# Mutating an antibody Fv against a Paenibacillus YugN-like family protein

Target, the YugN-like family protein (residues written without a prefix): MIFENTGLDGIKSDLAYLDESAEKVGFVRWQWEYYRATYDYKIEDNNSEYFLRINTRALEGKLERPDTVLAIEAVYMGRATFPHGLEYESPIPSQVLSQANQKLNELKKLLEA

Starting Fv (H: for heavy, L: for light, each numbered sequentially): VH: EVQLQQSGPELVKPGASVKMSCKASGYTSNSDYMHWVKQKPGQGLEWIGYILPSEGLIKYNEKFKGKATLTSDKSSSTAYMELSSLTSEDSAVYYCARQGETIYWGQGTLVTVSA VL: DIVMTQSPATLSVTPGDRVSLSCRASQSITNSLHWYRQKSHESPRLLIKYADTLVSGIPSRFSGSGSGSDFTLSINSVEPEDVGVYYCQNFSLAQSTFGSGTKLEIK

This is the structural model for those sequences.
Amino acid sequence: MIFENTGLDGIKSDLAYLDESAEKVGFVRWQWEYYRATYDYKIEDNNSEYFLRINTRALEGKLERPDTVLAIEAVYMGRATFPHGLEYESPIPSQVLSQANQKLNELKKLLEA
Amino acid sequence: EVQLQQSGPELVKPGASVKMSCKASGYTSNSDYMHWVKQKPGQGLEWIGYILPSEGLIKYNEKFKGKATLTSDKSSSTAYMELSSLTSEDSAVYYCARQGETIYWGQGTLVTVSA
Amino acid sequence: DIVMTQSPATLSVTPGDRVSLSCRASQSITNSLHWYRQKSHESPRLLIKYADTLVSGIPSRFSGSGSGSDFTLSINSVEPEDVGVYYCQNFSLAQSTFGSGTKLEIK
Repeated sequence: MIFENTGLDGIKSDLAYLDESAEKVGFVRWQWEYYRATYDYKIEDNNSEYFLRINTRALEGKLERPDTVLAIEAVYMGRATFPHGLEYESPIPSQVLSQANQKLNELKKLLEA
Repeated sequence: EVQLQQSGPELVKPGASVKMSCKASGYTSNSDYMHWVKQKPGQGLEWIGYILPSEGLIKYNEKFKGKATLTSDKSSSTAYMELSSLTSEDSAVYYCARQGETIYWGQGTLVTVSA
Repeated sequence: DIVMTQSPATLSVTPGDRVSLSCRASQSITNSLHWYRQKSHESPRLLIKYADTLVSGIPSRFSGSGSGSDFTLSINSVEPEDVGVYYCQNFSLAQSTFGSGTKLEIK
């Protein structure tokens, strides 16, 4: 599921502030590349695990400096699959979606400050 | 540097399907988004959708759901778009665009739908 | 659906002129705005990303400004090579929309 109209897409932040803000909300930086970072928030519901994922991208250069500017480029959610993937075909339970939206709003408030 | 090579032009009949390719070469990452864009002759650009091969994430513009199908082959760094139930409204140049460190564009694939 | 409105549709200028191209979104898109130039018979080329960030290799006479719903591409001294159609794009991976374009011509 790709989230629309979150107000997060296109927000710019430096790496240090984004890491701090994401951590305060409960996101974990899952993986990064040369110029891209992914932030995950795990949500459990019954026998399933879901990940709320935020992709970000450096506007210039690579992810080395705390003042590197990133933009949020995608917000989406999938159901965890063995051994370590996501699938996007399963519907997201309303309880999981409600929690995801709450966390996205918390993060947005921090990044708009 | 990244280069995108698209498959050659297609002349097809109404009602048929066409599958075109976009092969990336040079320095590439499976974390790059592959976008597809339509441009009718003398007209503007229209976003079709994207595929993120590393995650299997696909997004379509609602106007192209059921018209376009996006797939990829990570081992060959090739993305594909299939257009179904072709009409004259589908006659256009179709670009692939790779969102990596910057946005790289293919040369376009011309599709002509003619009775 | 987000509509991107570009103006003017056509702009005829003399080399050395300063020009401004307008792009307006039907709702706030924060900084998710890219600018492209497409020359005749060529693929589009990215000029400005995320409203105001000049892409490496693009001449410094190009600049972008704006945030939210009103955006401007400026060329401070037009050169003959700048002819083409300029497109803005709402670049959101949830939804993406191009503007209708502004054709830049030399008199």

All structures and binding effects here are a model's predictions, and none was measured.

## 1. L:S32->R

As a result of L:S32->R, predicted affinity was lost. This CDR-L1 serine had hydrogen-bonded to the G10 backbone. Arginine traded that for a salt bridge with D9, while heavy-chain hydrogen bonds to Y35 and Y76 disappeared. The larger side chain may have shifted the fit.

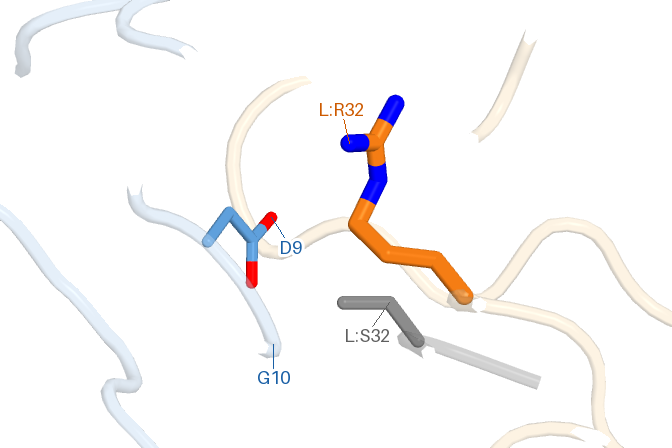
L:S32->R beside D9 and G10, with the old side chain gray, the new one orange and target residues blue. Each close-up shows one of several predicted models, with close polar atoms joined by dashes; a bond that most other predictions lack is treated as absent in the text.

## 2. H:Q99->D

Put simply, H:Q99->D made the binder stick more tightly in the model. In CDR-H3, glutamine had touched R57 and hydrogen-bonded to E73. Aspartate formed salt bridges with R36 and R57, plus a backbone hydrogen bond to R36, apparently outweighing repulsion from E73. This became the parent sequence.

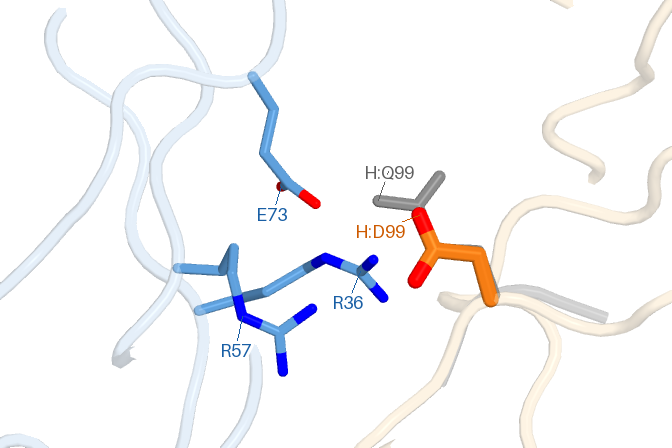
H:Q99->D with R36, R57 and E73.

## 3. H:S29->R, H:Y33->N, L:I29->V

Carrying these CDR1 mutations, the binder was predicted to bind like the parent sequence. H:R29 lay against Y34 and Y35 instead of hydrogen-bonding to E33. H:N33 lost the tyrosine's bond to N55 and only grazed R36, while L:29 remained marginal to D9. Gains and losses may have cancelled, and none was kept.

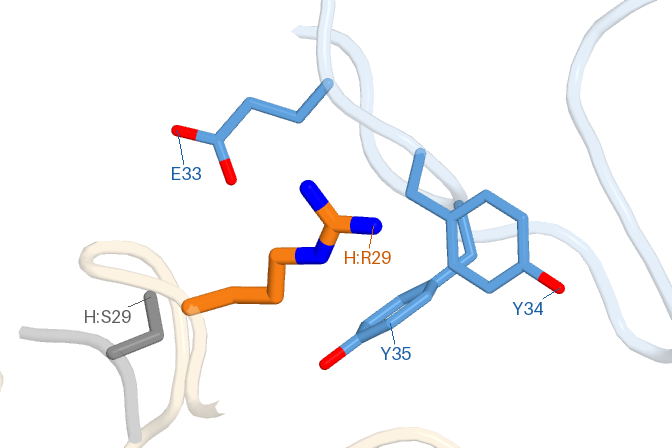
H:S29->R with E33, Y34 and Y35.

## 4. L:T53->Y

Once L:T53->Y was in the sequence, computed affinity was essentially unchanged. Threonine in CDR-L2 had touched E60, and the ring also reached L59. That extra contact brought no evident benefit, so the parent sequence stayed.

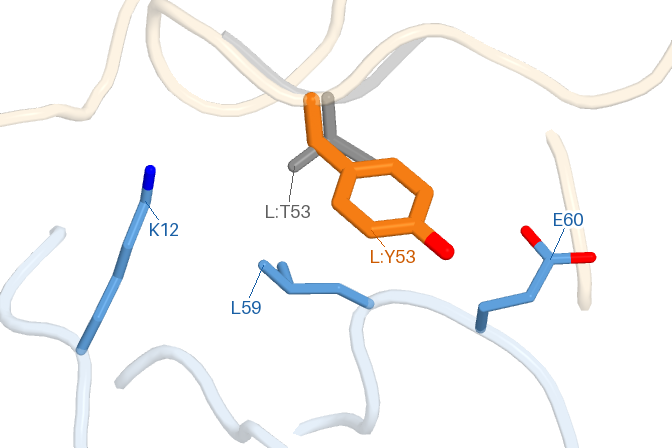
L:T53->Y with K12, L59 and E60.

## 5. H:L57->I, H:D99->E, L:A94->I

This triple mutant was predicted to bind far worse. The isoleucines kept the old partners: I2, Y76 and Y88 for H:57, and E4 for L:94. H:E99 still paired with R36 but no longer with R57. Glutamate's extra length is a plausible culprit, though it was not tested alone.

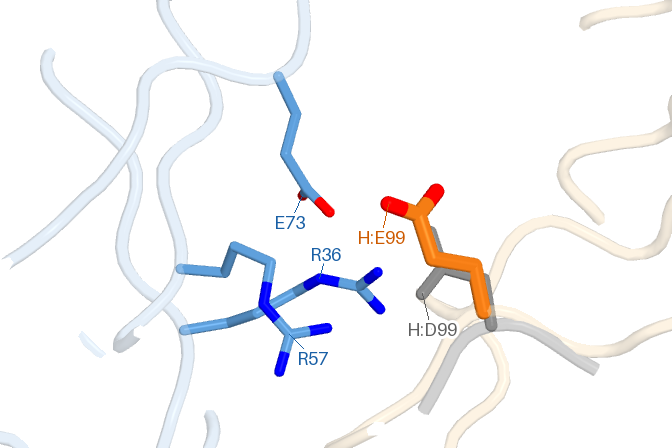
H:D99->E with R36, R57 and E73.

## 6. H:D99->Y

The binder was altered by H:D99->Y, and its modelled grip loosened greatly. Tyrosine kept the backbone bond to R36 and rested against R57, but both salt bridges vanished. Escaping the repulsion from E73 was apparently poor compensation.

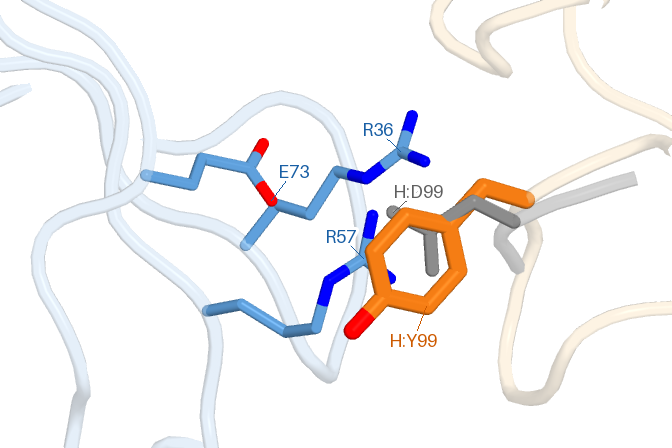
H:D99->Y with R36, R57 and E73.

## 7. L:Q27->M, L:L93->H, L:A94->R

With these mutations, much predicted affinity was lost. L:M27 gave up glutamine's hydrogen bond to N5, and L:R94 lost alanine's contact with E4. In CDR-L3, L:H93 left E73 and A74 to hydrogen-bond with N5. CDR-L1 also lost contacts with G10. This mutant alone could not assign blame.

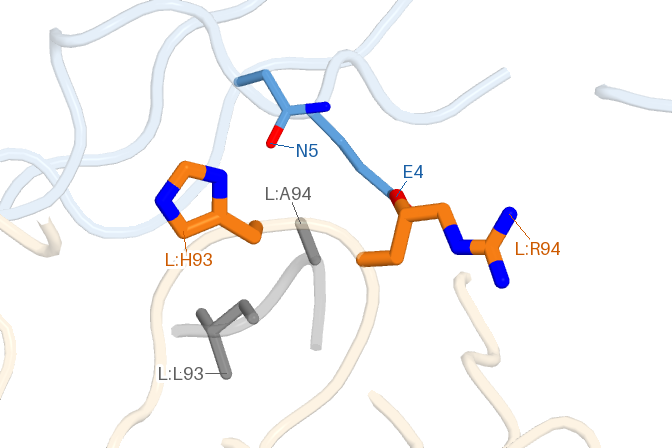
L:L93->H and L:A94->R with E4 and N5, the old binder laid onto the new pose.

## 8. H:E55->I

Put simply, H:E55->I made the binder stick far less tightly in the model. This CDR-H2 glutamate had formed a salt bridge with R53 and a hydrogen bond to Y88. Isoleucine offered only nonpolar contact with Y76 and Y88, suggesting that the charge mattered despite the aromatic surroundings.

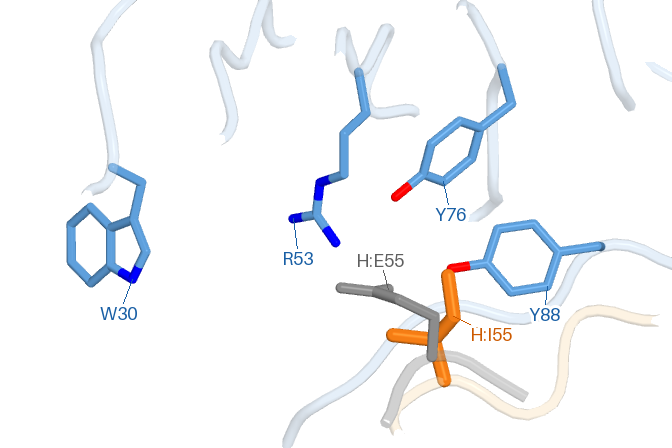
H:E55->I with W30, R53, Y76 and Y88.

## 9. L:L93->H

Carrying L:L93->H alone, the binder was predicted to bind better than the parent sequence, and replaced it. Leucine had leaned on E73 and A74. Histidine lay against E4 and N5, with a backbone hydrogen bond to D9, and perhaps suited this polar patch better. Mutant 7's loss therefore probably involved its other mutations.

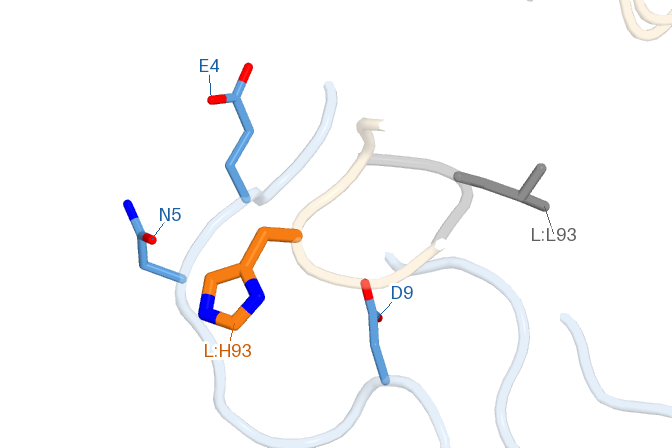
L:L93->H with E4, N5 and D9, the old binder laid onto the new pose.

## 10. L:S32->L

Once L:S32->L was in place, computed affinity was lower. Leucine touched D9 and G10 but lacked serine's bond to the G10 backbone, and nearby residues lost contacts with D9 and K12. Together with mutant 1, this suggested a spot suited to a small hydrogen-bonding side chain.

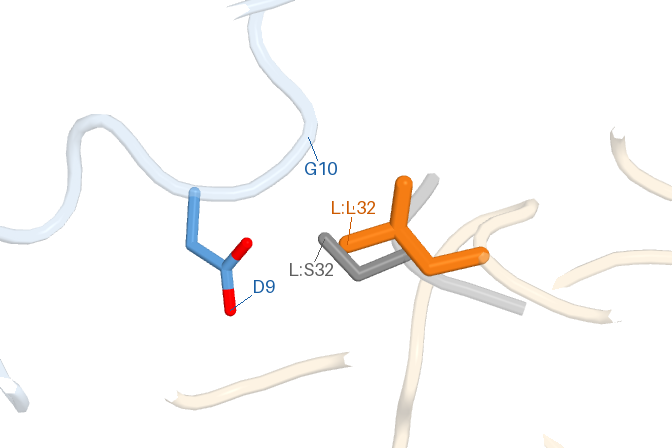
L:S32->L with D9 and G10.

## 11. H:S29->F, L:S92->N, L:H93->L

This mutant was predicted to bind worse. H:F29 lost serine's bond to E33 and found no lasting partner, while L:N92 made fuller contact with D9. L:L93 returned to E73 and A74, giving up E4, N5 and D9. Undoing the histidine probably contributed, although the other mutations may have too.

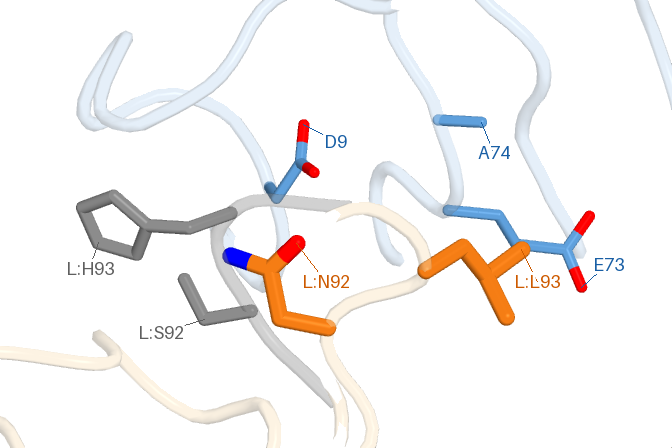
L:H93->L and L:S92->N with D9, E73 and A74, the old binder laid onto the new pose.

## 12. H:N30->T

The binder was altered by H:N30->T, and its modelled grip stayed about as it was. Neither side chain at this CDR-H1 position made lasting contact with the target. The mutation was not kept.

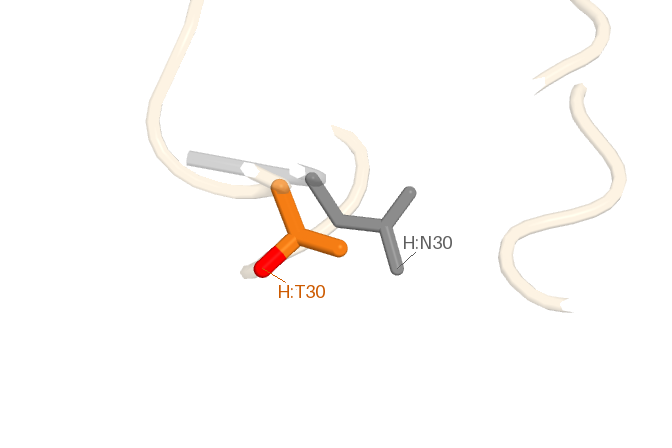
H:N30->T, with no target residue close enough to draw.

## 13. H:M34->T, L:T53->Y, L:F91->Y

As a result of these mutations, predicted affinity was gained, giving a new parent sequence. H:34 stayed out of contact, L:Y53 added L59 to its contact with E60, and L:Y91 newly brushed D9. Elsewhere, H:Y33 reached E73 and A74 and L:S32 hydrogen-bonded to D9, while L:H93 left E4 and N5.

Since L:T53->Y alone had been neutral earlier, the gain may have come from subtle repositioning of the loops. No single mutation could be credited.

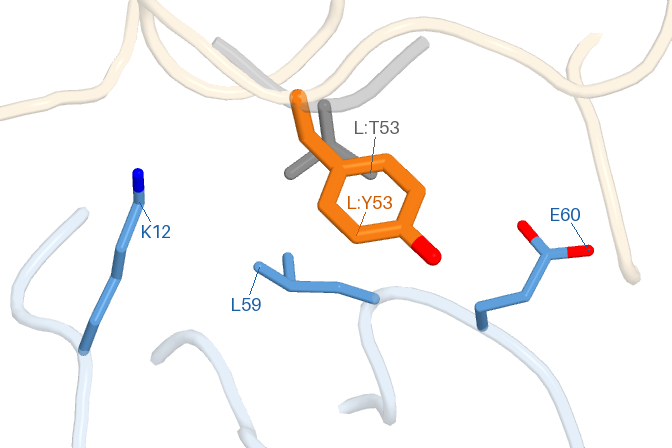
L:T53->Y with K12, L59 and E60.

## 14. H:E101->K, L:Y53->N, L:Y91->K

Put simply, these mutations made the binder stick less tightly in the model. In CDR-H3, H:K101 retained Y35 and the backbone bond to R57 but lost glutamate's hold on Y34. L:N53 only skimmed L59, and L:K91 lost the faint D9 contact. Positive charge near R57 may have hurt, but the effects were not separated.

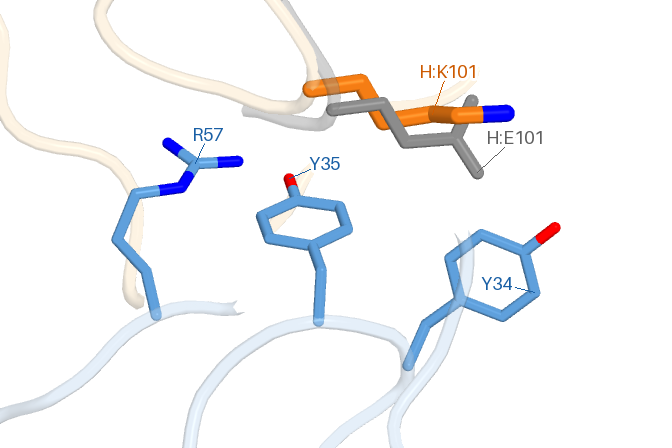
H:E101->K with Y34, Y35 and R57.

## 15. L:I29->V

Carrying L:I29->V, the binder was expected to bind like the parent sequence, which was retained. Both side chains were at the very edge of contact with D9, so trimming a carbon presumably mattered little.

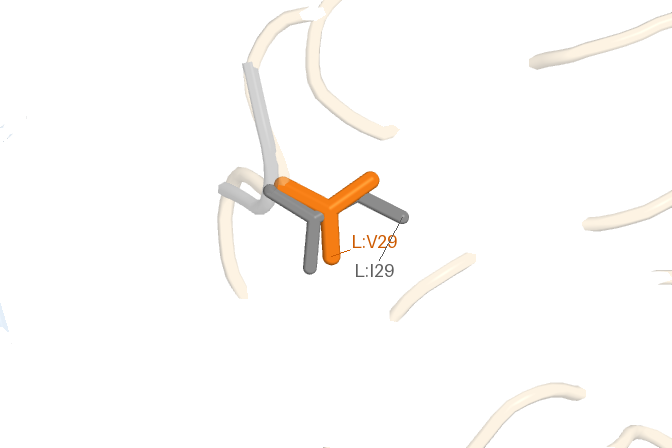
L:I29->V, with no target residue close enough to draw.

## 16. H:L57->Y

Once H:L57->Y was in the sequence, computed affinity was much lower. Leucine in CDR-H2 had nestled against I2, Y76 and Y88, whereas tyrosine kept only Y88. H:Y33 also lost E73 and A74. The ring was probably too bulky for this hydrophobic patch.

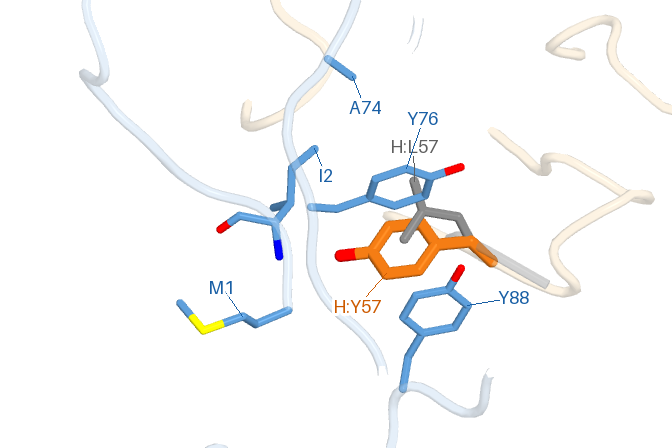
H:L57->Y with M1, I2, A74, Y76 and Y88.

## 17. H:Y33->N, L:Y50->K, L:D52->G

This mutant was predicted to bind far worse, and the model could not place it reliably. H:Y33 had contacted R36, N55, E73 and A74. In CDR-L2, L:Y50 had covered G10, L59 and A71, and L:D52 had formed a salt bridge with K12. Because H:Y33->N was tolerated in mutant 3, the light-chain mutations were likelier suspects, although the parent sequence had since changed.

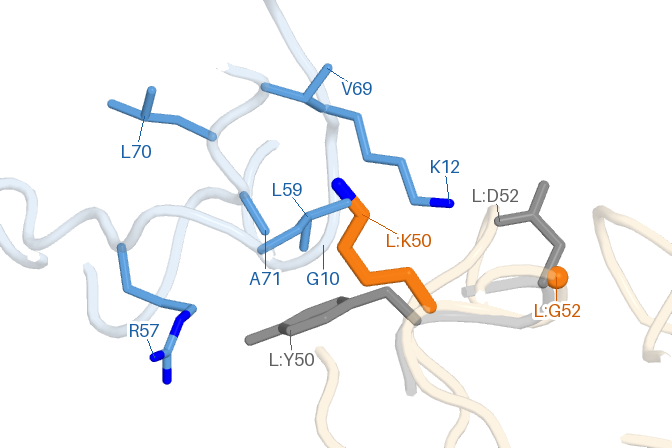
L:Y50->K and L:D52->G near G10, K12, R57, L59 and A71, the mutant laid onto the earlier design's pose.

## 18. H:S31->R, H:D99->S, L:Y50->N

The binder was altered by these mutations, and its modelled grip loosened greatly. Its placement was too uncertain to read new contacts. H:S31 had made a backbone bond to R36, and arginine there might repel it. Losing H:D99's salt bridges and L:Y50's ring could each have been costly as well.

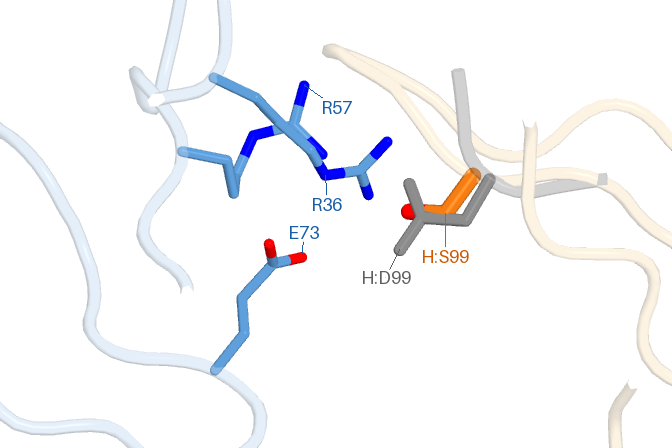
H:D99->S with R36, R57 and E73, the mutant laid onto the earlier design's pose.

## The best design and what the target favors

Mutant 13 was best overall, with a confidently modelled interface and far better predicted binding than the start. It carried H:M34->T, H:Q99->D, L:T53->Y, L:F91->Y and L:L93->H.

Final sequence: VH: EVQLQQSGPELVKPGASVKMSCKASGYTSNSDYTHWVKQKPGQGLEWIGYILPSEGLIKYNEKFKGKATLTSDKSSSTAYMELSSLTSEDSAVYYCARDGETIYWGQGTLVTVSA VL: DIVMTQSPATLSVTPGDRVSLSCRASQSITNSLHWYRQKSHESPRLLIKYADYLVSGIPSRFSGSGSGSDFTLSINSVEPEDVGVYYCQNYSHAQSTFGSGTKLEIK

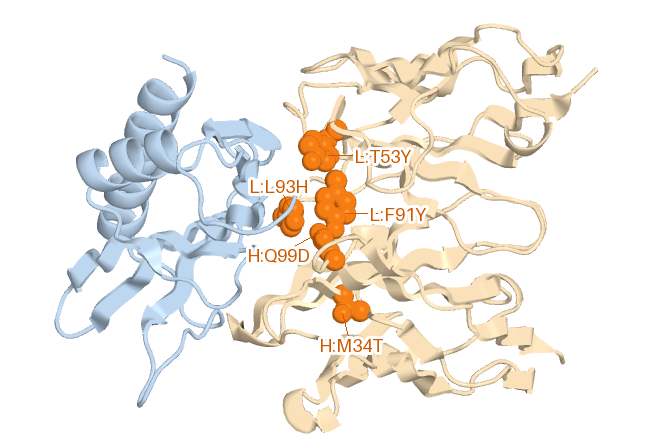
The final complex, with the target pale blue, the binder pale orange and side chains that differ from the start as orange spheres.

The predictions favored acidic side chains facing the target's arginines: aspartate at H:99 for R36 and R57, and glutamate at H:55 for R53. They also favored leucine at H:57 against I2, Y76 and Y88, serine at L:32 beside the G10 backbone, and histidine at L:93 near D9.

Evidence from combined mutations was weaker, but supported keeping L:Y50 against L59 and A71, L:D52 opposite K12, and H:E101 beside Y34. H:N30->T and L:I29->V made little difference.

The changes to avoid, by these predictions, were removing the charge at H:55 or H:99, placing an aromatic ring at H:57, and enlarging L:32. Even a new salt bridge, as in mutant 1, did not pay when existing hydrogen bonds were lost with it.